The target is a DUF2089 family protein from Periweissella beninensis, or possibly one domain of it. Its site is a mostly helical surface where hydrophobic patches lie beside polar side chains and a short serine-glycine loop.

Target sequence: MKLSKNQSKKFNLGEYAMEWFLKLDEQSQNFLKDFIMSSGSLKKLAQDYGVSYPTIRLWVNQLMHKIEAANQENSEFEGAILKMVAQGDLSISNAQEIMKKYQQN

The starting design is a 72-residue minibinder with two helices: MSYEEFSKEFYKDLEELVDKYKKKSNKVLKKAEGKTLSNKEAVEIYEQLAQLASDFVHGLLPIIAKWSSMEE

A model of the two together, with the target as the first chain:
Amino acid sequence: MKLSKNQSKKFNLGEYAMEWFLKLDEQSQNFLKDFIMSSGSLKKLAQDYGVSYPTIRLWVNQLMHKIEAANQENSEFEGAILKMVAQGDLSISNAQEIMKKYQQN
Amino acid sequence: MSYEEFSKEFYKDLEELVDKYKKKSNKVLKKAEGKTLSNKEAVEIYEQLAQLASDFVHGLLPIIAKWSSMEE
């Protein structure tokens, strides 16, 4: 609840800033939520999911890699769009729409 | 360490990260509040917010690694 407390929803521009989460597939989003709700306890996660501890550790490692990749992709895309705005090739309002539609995919 | 103590310390780390991001992002957003921004100003605001999001991820990943490695 603490990380999921409406914070990202209350920051309109902050919603764009947390887009790495939205780029994760649904399963990864749910696993991150479950990790947080389990207070980071792999023992609890293994019990809740009915899997072995090595399996949960693998899933956590995979999750971390997916988060980093999603963050990197967003930064590269946003940088390219903002460069076009700075050059005058794209309006800021069109850039906002493009970045929003990109993140919704 | 008991599960309750583990949970309390985990959430303390996480809350500190979230509060830091929230304070910084609010300061950036207030710069744009109620204003018509030039292209340059708008790009600067977006770049600052993008940097804060990246900073958040780079703070979150070590927390995940720390607490996933401490248990058993």

All structures and effects below come from computational prediction, and nothing has been measured in a laboratory. Each design mutates the incumbent, the best design so far, and is compared with it.

F6Q replaces a phenylalanine in the binder's first helix that rests on the target loop S39, G40 and S41. The modelled interface improves, and this design becomes the incumbent. The glutamine hydrogen-bonds to the backbone of target S39 and G40, which suggests that this spot suits a polar partner better than a ring.

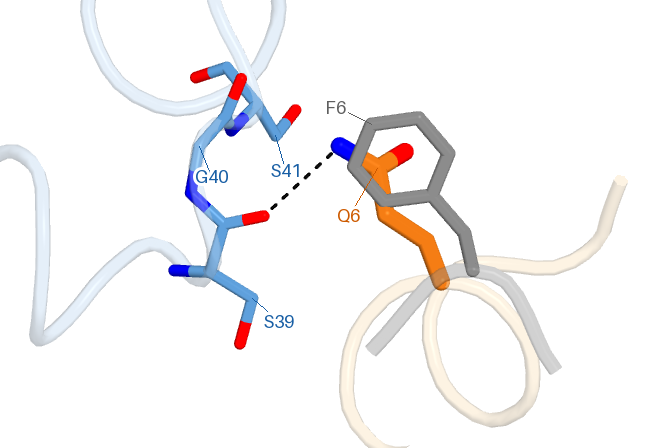
F6Q beside target S39, G40 and S41, with the old side chain gray, the new one orange and target residues blue. Here and below, any dashes link polar atoms that lie close in one sampled model; only those that persist from model to model count as bonds in the text.

Y3F removes the hydroxyl from a first-helix tyrosine that bonds to the backbone of target S38 and lies against S38, S39, S41 and K44. Predicted affinity holds about steady, and the incumbent stays. Phenylalanine keeps the packing, so the hydrogen bond appears dispensable.

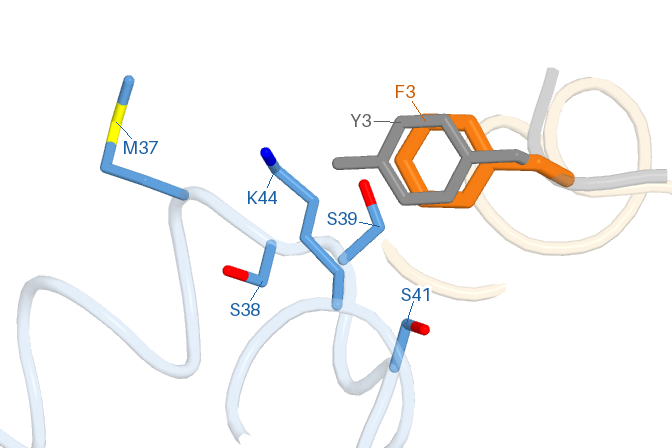
Y3F with target S38, S39, S41 and K44.

L29M changes a leucine, late in the first helix, that touches target L13. The design scores roughly level with the incumbent and is set aside. Methionine makes no lasting contact, implying that the leucine's contributes little.

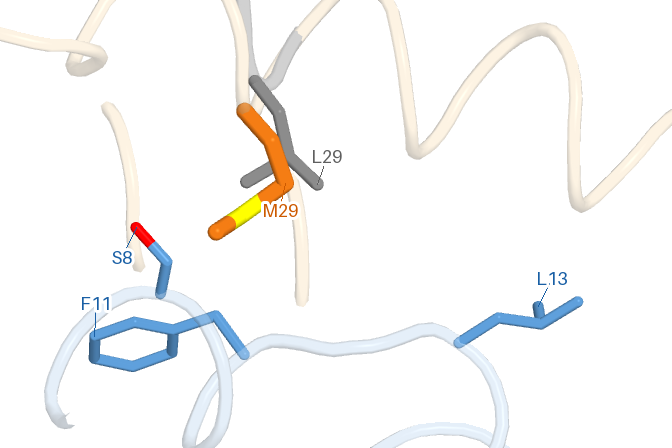
L29M near target F11 and L13.

L61R alters a second-helix leucine seated against target M64, I67 and E68. Predicted affinity falls sharply, and the binder can no longer be placed reliably. A charged group is probably costly to bury in this largely hydrophobic patch, even beside a glutamate.

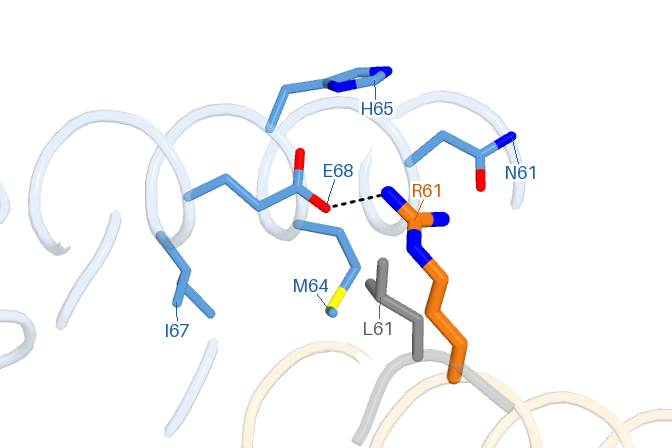
L61R with target M64, I67 and E68.

Y11F takes the hydroxyl from a first-helix tyrosine that bonds to the backbone of target I36 and leans on I36 and S39. The mutation is predicted to weaken binding. The ring still touches both residues, so the lost hydrogen bond likely matters here, unlike the one at binder position 3.

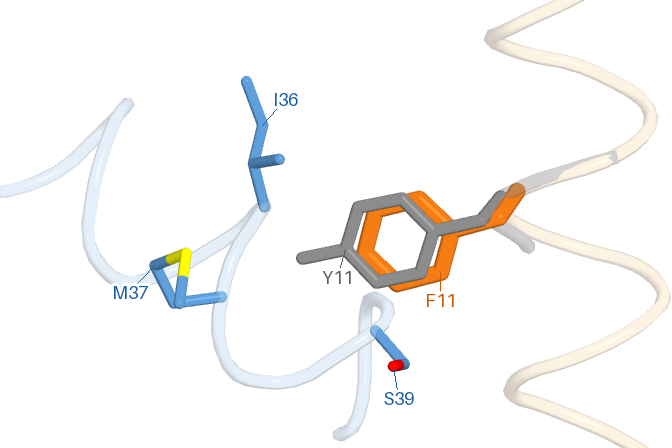
Y11F with target I36, M37 and S39.

Q6E, F10H and A65P come together. Binder Q6 bonds to the target loop, F10 covers target F35, I36, S39 and G40, and A65, in the second helix, grazes target M64. This is a far poorer predicted binder, with no dependable binding geometry. Charge beside the loop, a more polar ring or proline within a helix could each be responsible.

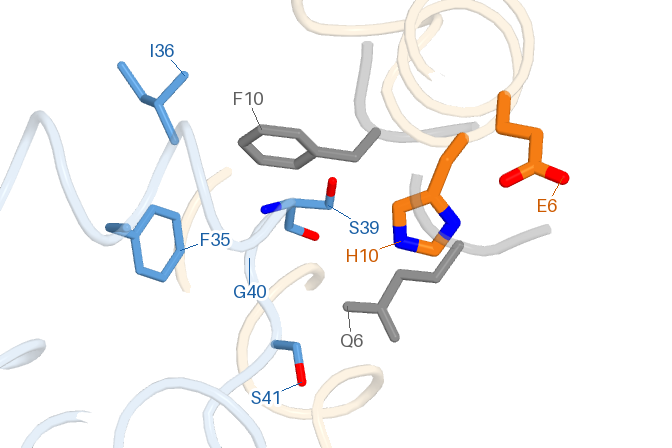
F10H and Q6E, overlaid on the earlier design's pose, with target F35, I36, S39, G40 and S41.

L49D, S54L and M70W change the second helix and the tail after it. Binder L49 touches target L13, S54 hydrogen-bonds to target N71, and M70 just reaches target Y53. The modelled interface deteriorates severely, leaving the binder's position uncertain. The first two mutations reverse the polarity of existing contacts, a plausible cause, but the bulky tryptophan cannot be excluded.

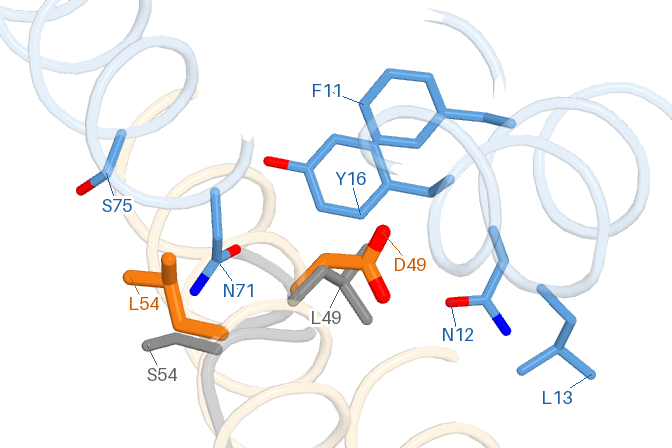
S54L and L49D near target L13, Y16, N71 and S75.

K22L replaces a first-helix lysine that has no consistent contact with the target. Predicted affinity rises, and the mutation is carried forward. Leucine makes no regular contact either. Elsewhere, binder E72 gains a bond to the backbone of target L42, while packing against target M99 and I67 is lost. These contacts do not clearly explain the gain.

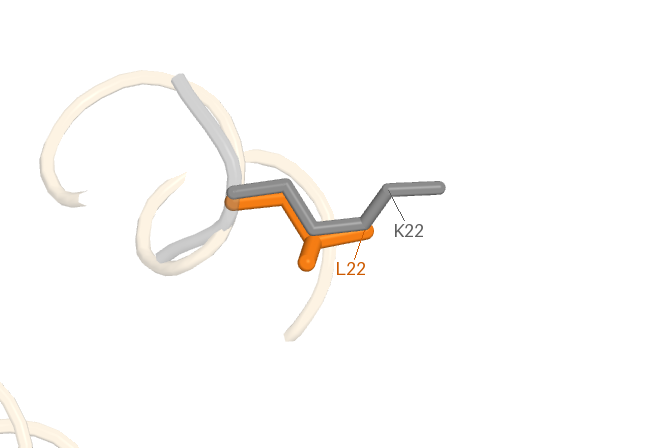
K22L, with no target residue near enough to draw.

K30A, A50R and S54N are made at once. In the first helix, K30 has no regular target partner; in the second, A50 brushes target E78 and S54 bonds to target N71. The result is a better predicted binder and the new incumbent. A30 remains out of contact, but R50 forms salt bridges with target E19 and E78 and hydrogen bonds with Y16 and N71. Binder N54 bonds to target N71 and S75. This polar network probably helps, although no single mutation can be credited.

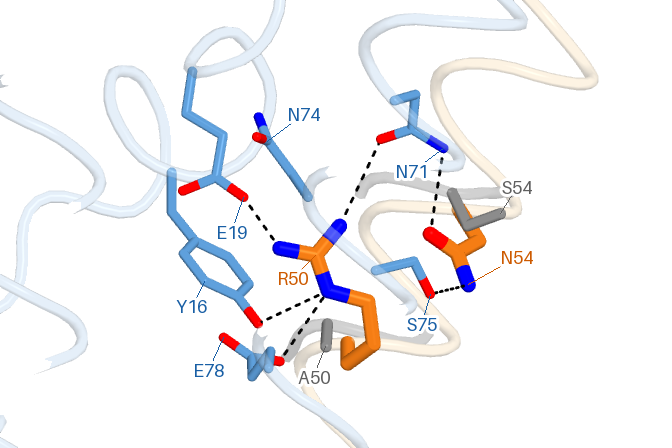
A50R and S54N with target Y16, E19, N71, S75 and E78.

Y46D replaces a second-helix tyrosine that nestles among target L82, I92, Q96 and M99 and hydrogen-bonds to Q96. The design scores below the incumbent. Aspartate bonds to target Y16 and still touches L82 and I92, but loses Q96 and M99, while binder R50 loses its own bond to Y16. A short, charged side chain seems ill suited to this mainly nonpolar surface.

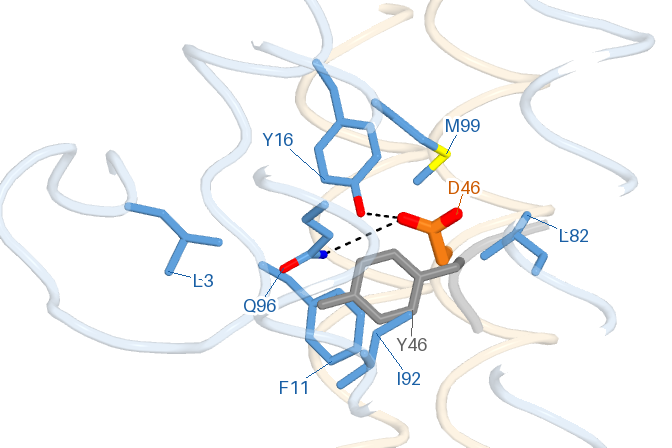
Y46D with target Y16, L82, I92, Q96 and M99.

K35A, V43L and S68P are combined. K35, in the loop between the binder's helices, has no settled contact. In the second helix, V43 meets target L82 and V85, while S68 touches target L42 and V60 and bonds through its backbone to R57. Predicted affinity falls steeply, and no trustworthy arrangement emerges. Proline may distort the helix end, or leucine may crowd its neighbors, but the effects cannot be separated.

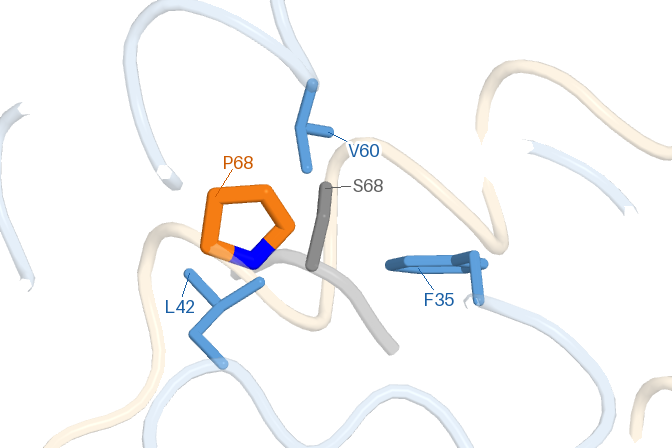
S68P with target F35, L42 and V60.

N39P changes an asparagine at the start of the second helix that rests against target V85. The modelled interface deteriorates greatly. Proline only skims V85, and the binder shifts, losing first-helix contacts with target L13. Its rigid backbone may alter how the two helices are presented.

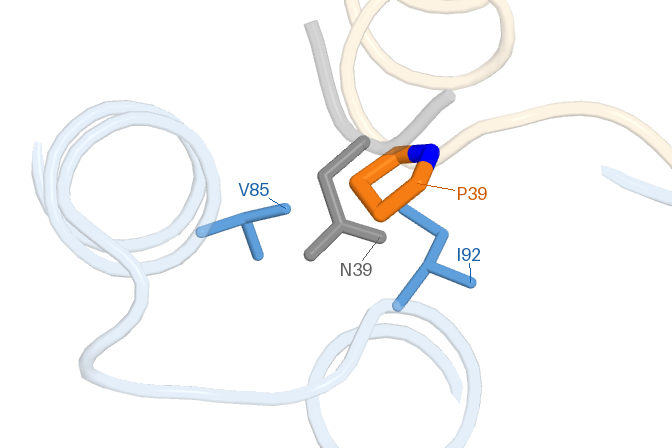
N39P near target V85 and I92.

K35R exchanges one positive side chain for another in the connecting loop, where lysine holds no target residue. Predicted binding is essentially unchanged, so the incumbent remains. Arginine finds no lasting partner either, which probably accounts for the tolerance.

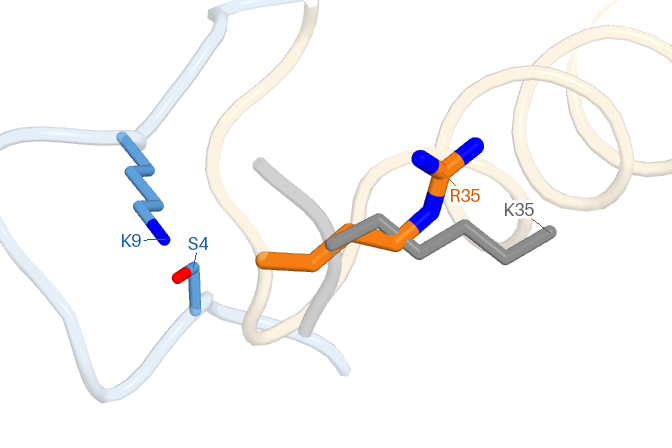
K35R near target S4 and K9.

E33K reverses the charge of another residue in that loop with no stable target contact. Predicted affinity falls. Lysine also stays unengaged, yet binder Y21, L22 and S25 each lose an interaction with target L13. The effect may be indirect, through the seating of the first helix.

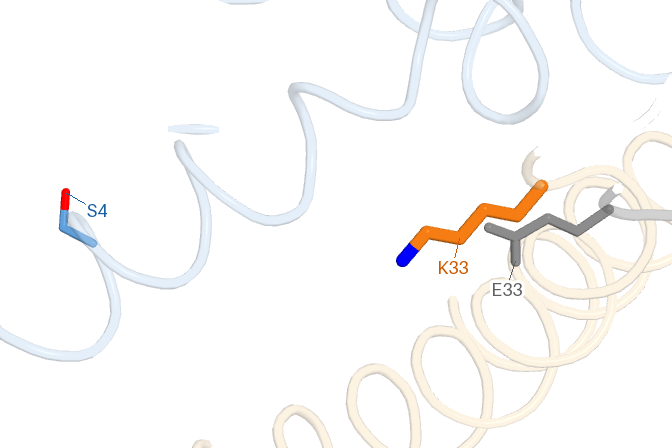
E33K near target S4.

A32S adds a hydroxyl at the end of the first helix, where alanine makes no persistent target contact. The design scores about even with the incumbent and is not kept. Serine just grazes target L3, apparently too lightly to matter.

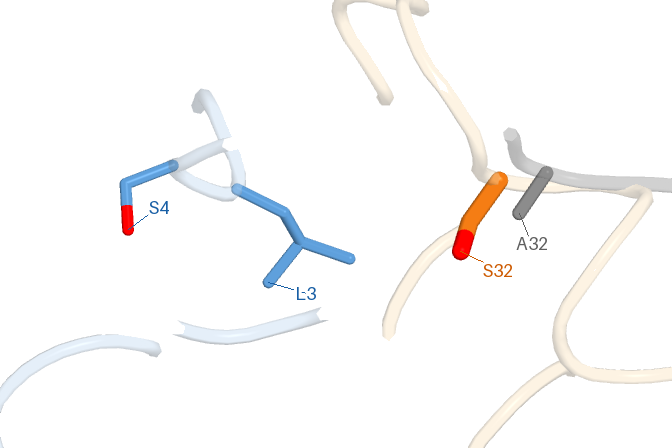
A32S with target L3 and S4.

F10Y, N39G and R50K span both helices. Binder F10 covers target F35, I36, S39 and G40, N39 touches target V85, and R50 bridges target E19 and E78 while bonding to Y16 and N71. Together they are predicted to weaken binding greatly, and the complex cannot be modelled with confidence. A buried hydroxyl, a more flexible helix start or lysine's smaller capacity for hydrogen bonding might each contribute.

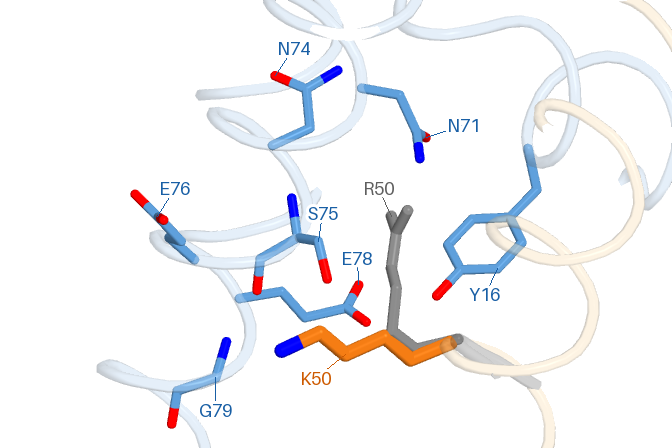
R50K, overlaid on the earlier design's pose, with target Y16, N71, S75 and E78.

Y11V, L29W and Y46V shrink two side chains and enlarge a third. Binder Y11 touches and bonds to target I36, L29 meets target L13, and Y46 lies among target L82, I92, Q96 and M99. The design scores far below the incumbent. V11 loses its hold on the target, W29 hardly reaches L13, and V46 keeps only L82. Removing the tyrosines is a likely cause, given the earlier single mutations there, though tryptophan's share is unknown.

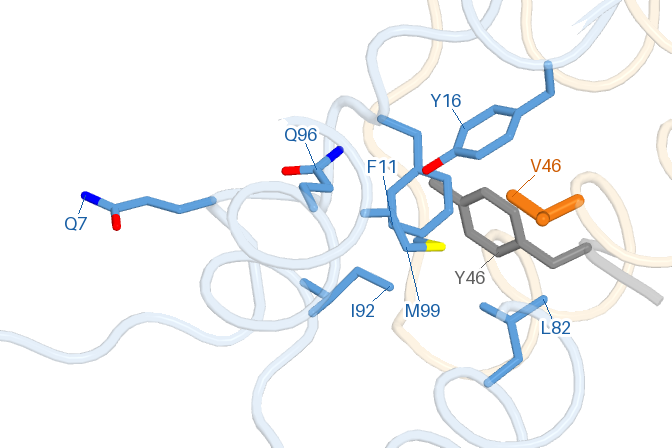
Y46V with target L82, I92, Q96 and M99.

The best design overall carries F6Q, K22L, K30A, A50R and S54N. It is a far better predicted binder than the starting design, and its interface is modelled with confidence.

Final sequence: MSYEEQSKEFYKDLEELVDKYLKKSNKVLAKAEGKTLSNKEAVEIYEQLRQLANDFVHGLLPIIAKWSSMEE

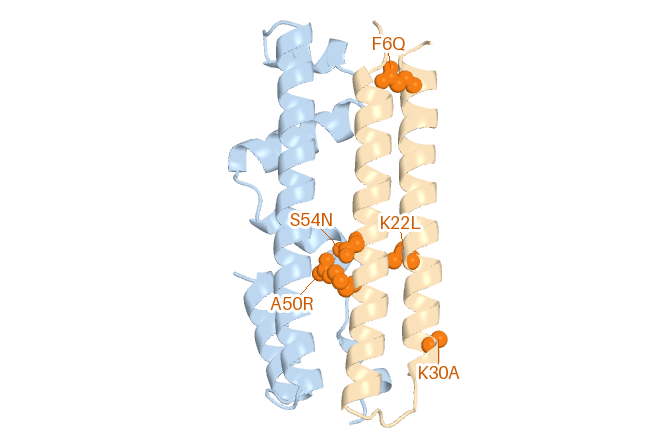
The final complex, with the target pale blue, the binder pale orange and side chains that differ from the start as orange spheres.

Against this target, the predictions favor hydrophobic packing interspersed with well-placed polar groups. On the binder's first helix, they favor glutamine at 6 to bond with the target loop's backbone and tyrosine at 11 to bond with target I36. Leucine at 22 also helps, for unclear reasons, and touches target L13 in the final model. Binder F10 covers target F35 and I36, though it is never changed alone.

On the second helix, the predictions favor tyrosine at 46 for the patch around target L82 and I92, and leucine at 61 for target M64 and I67. Between them, arginine at 50 and asparagine at 54 appear to suit target E19, E78, N71 and S75, although their benefit is seen only jointly with K30A. Binder positions 3, 29, 32 and 35 tolerate conservative changes. The predictions disfavor aspartate at 46, arginine at 61, loss of the hydroxyl at 11, proline at 39 and charge reversal at 33.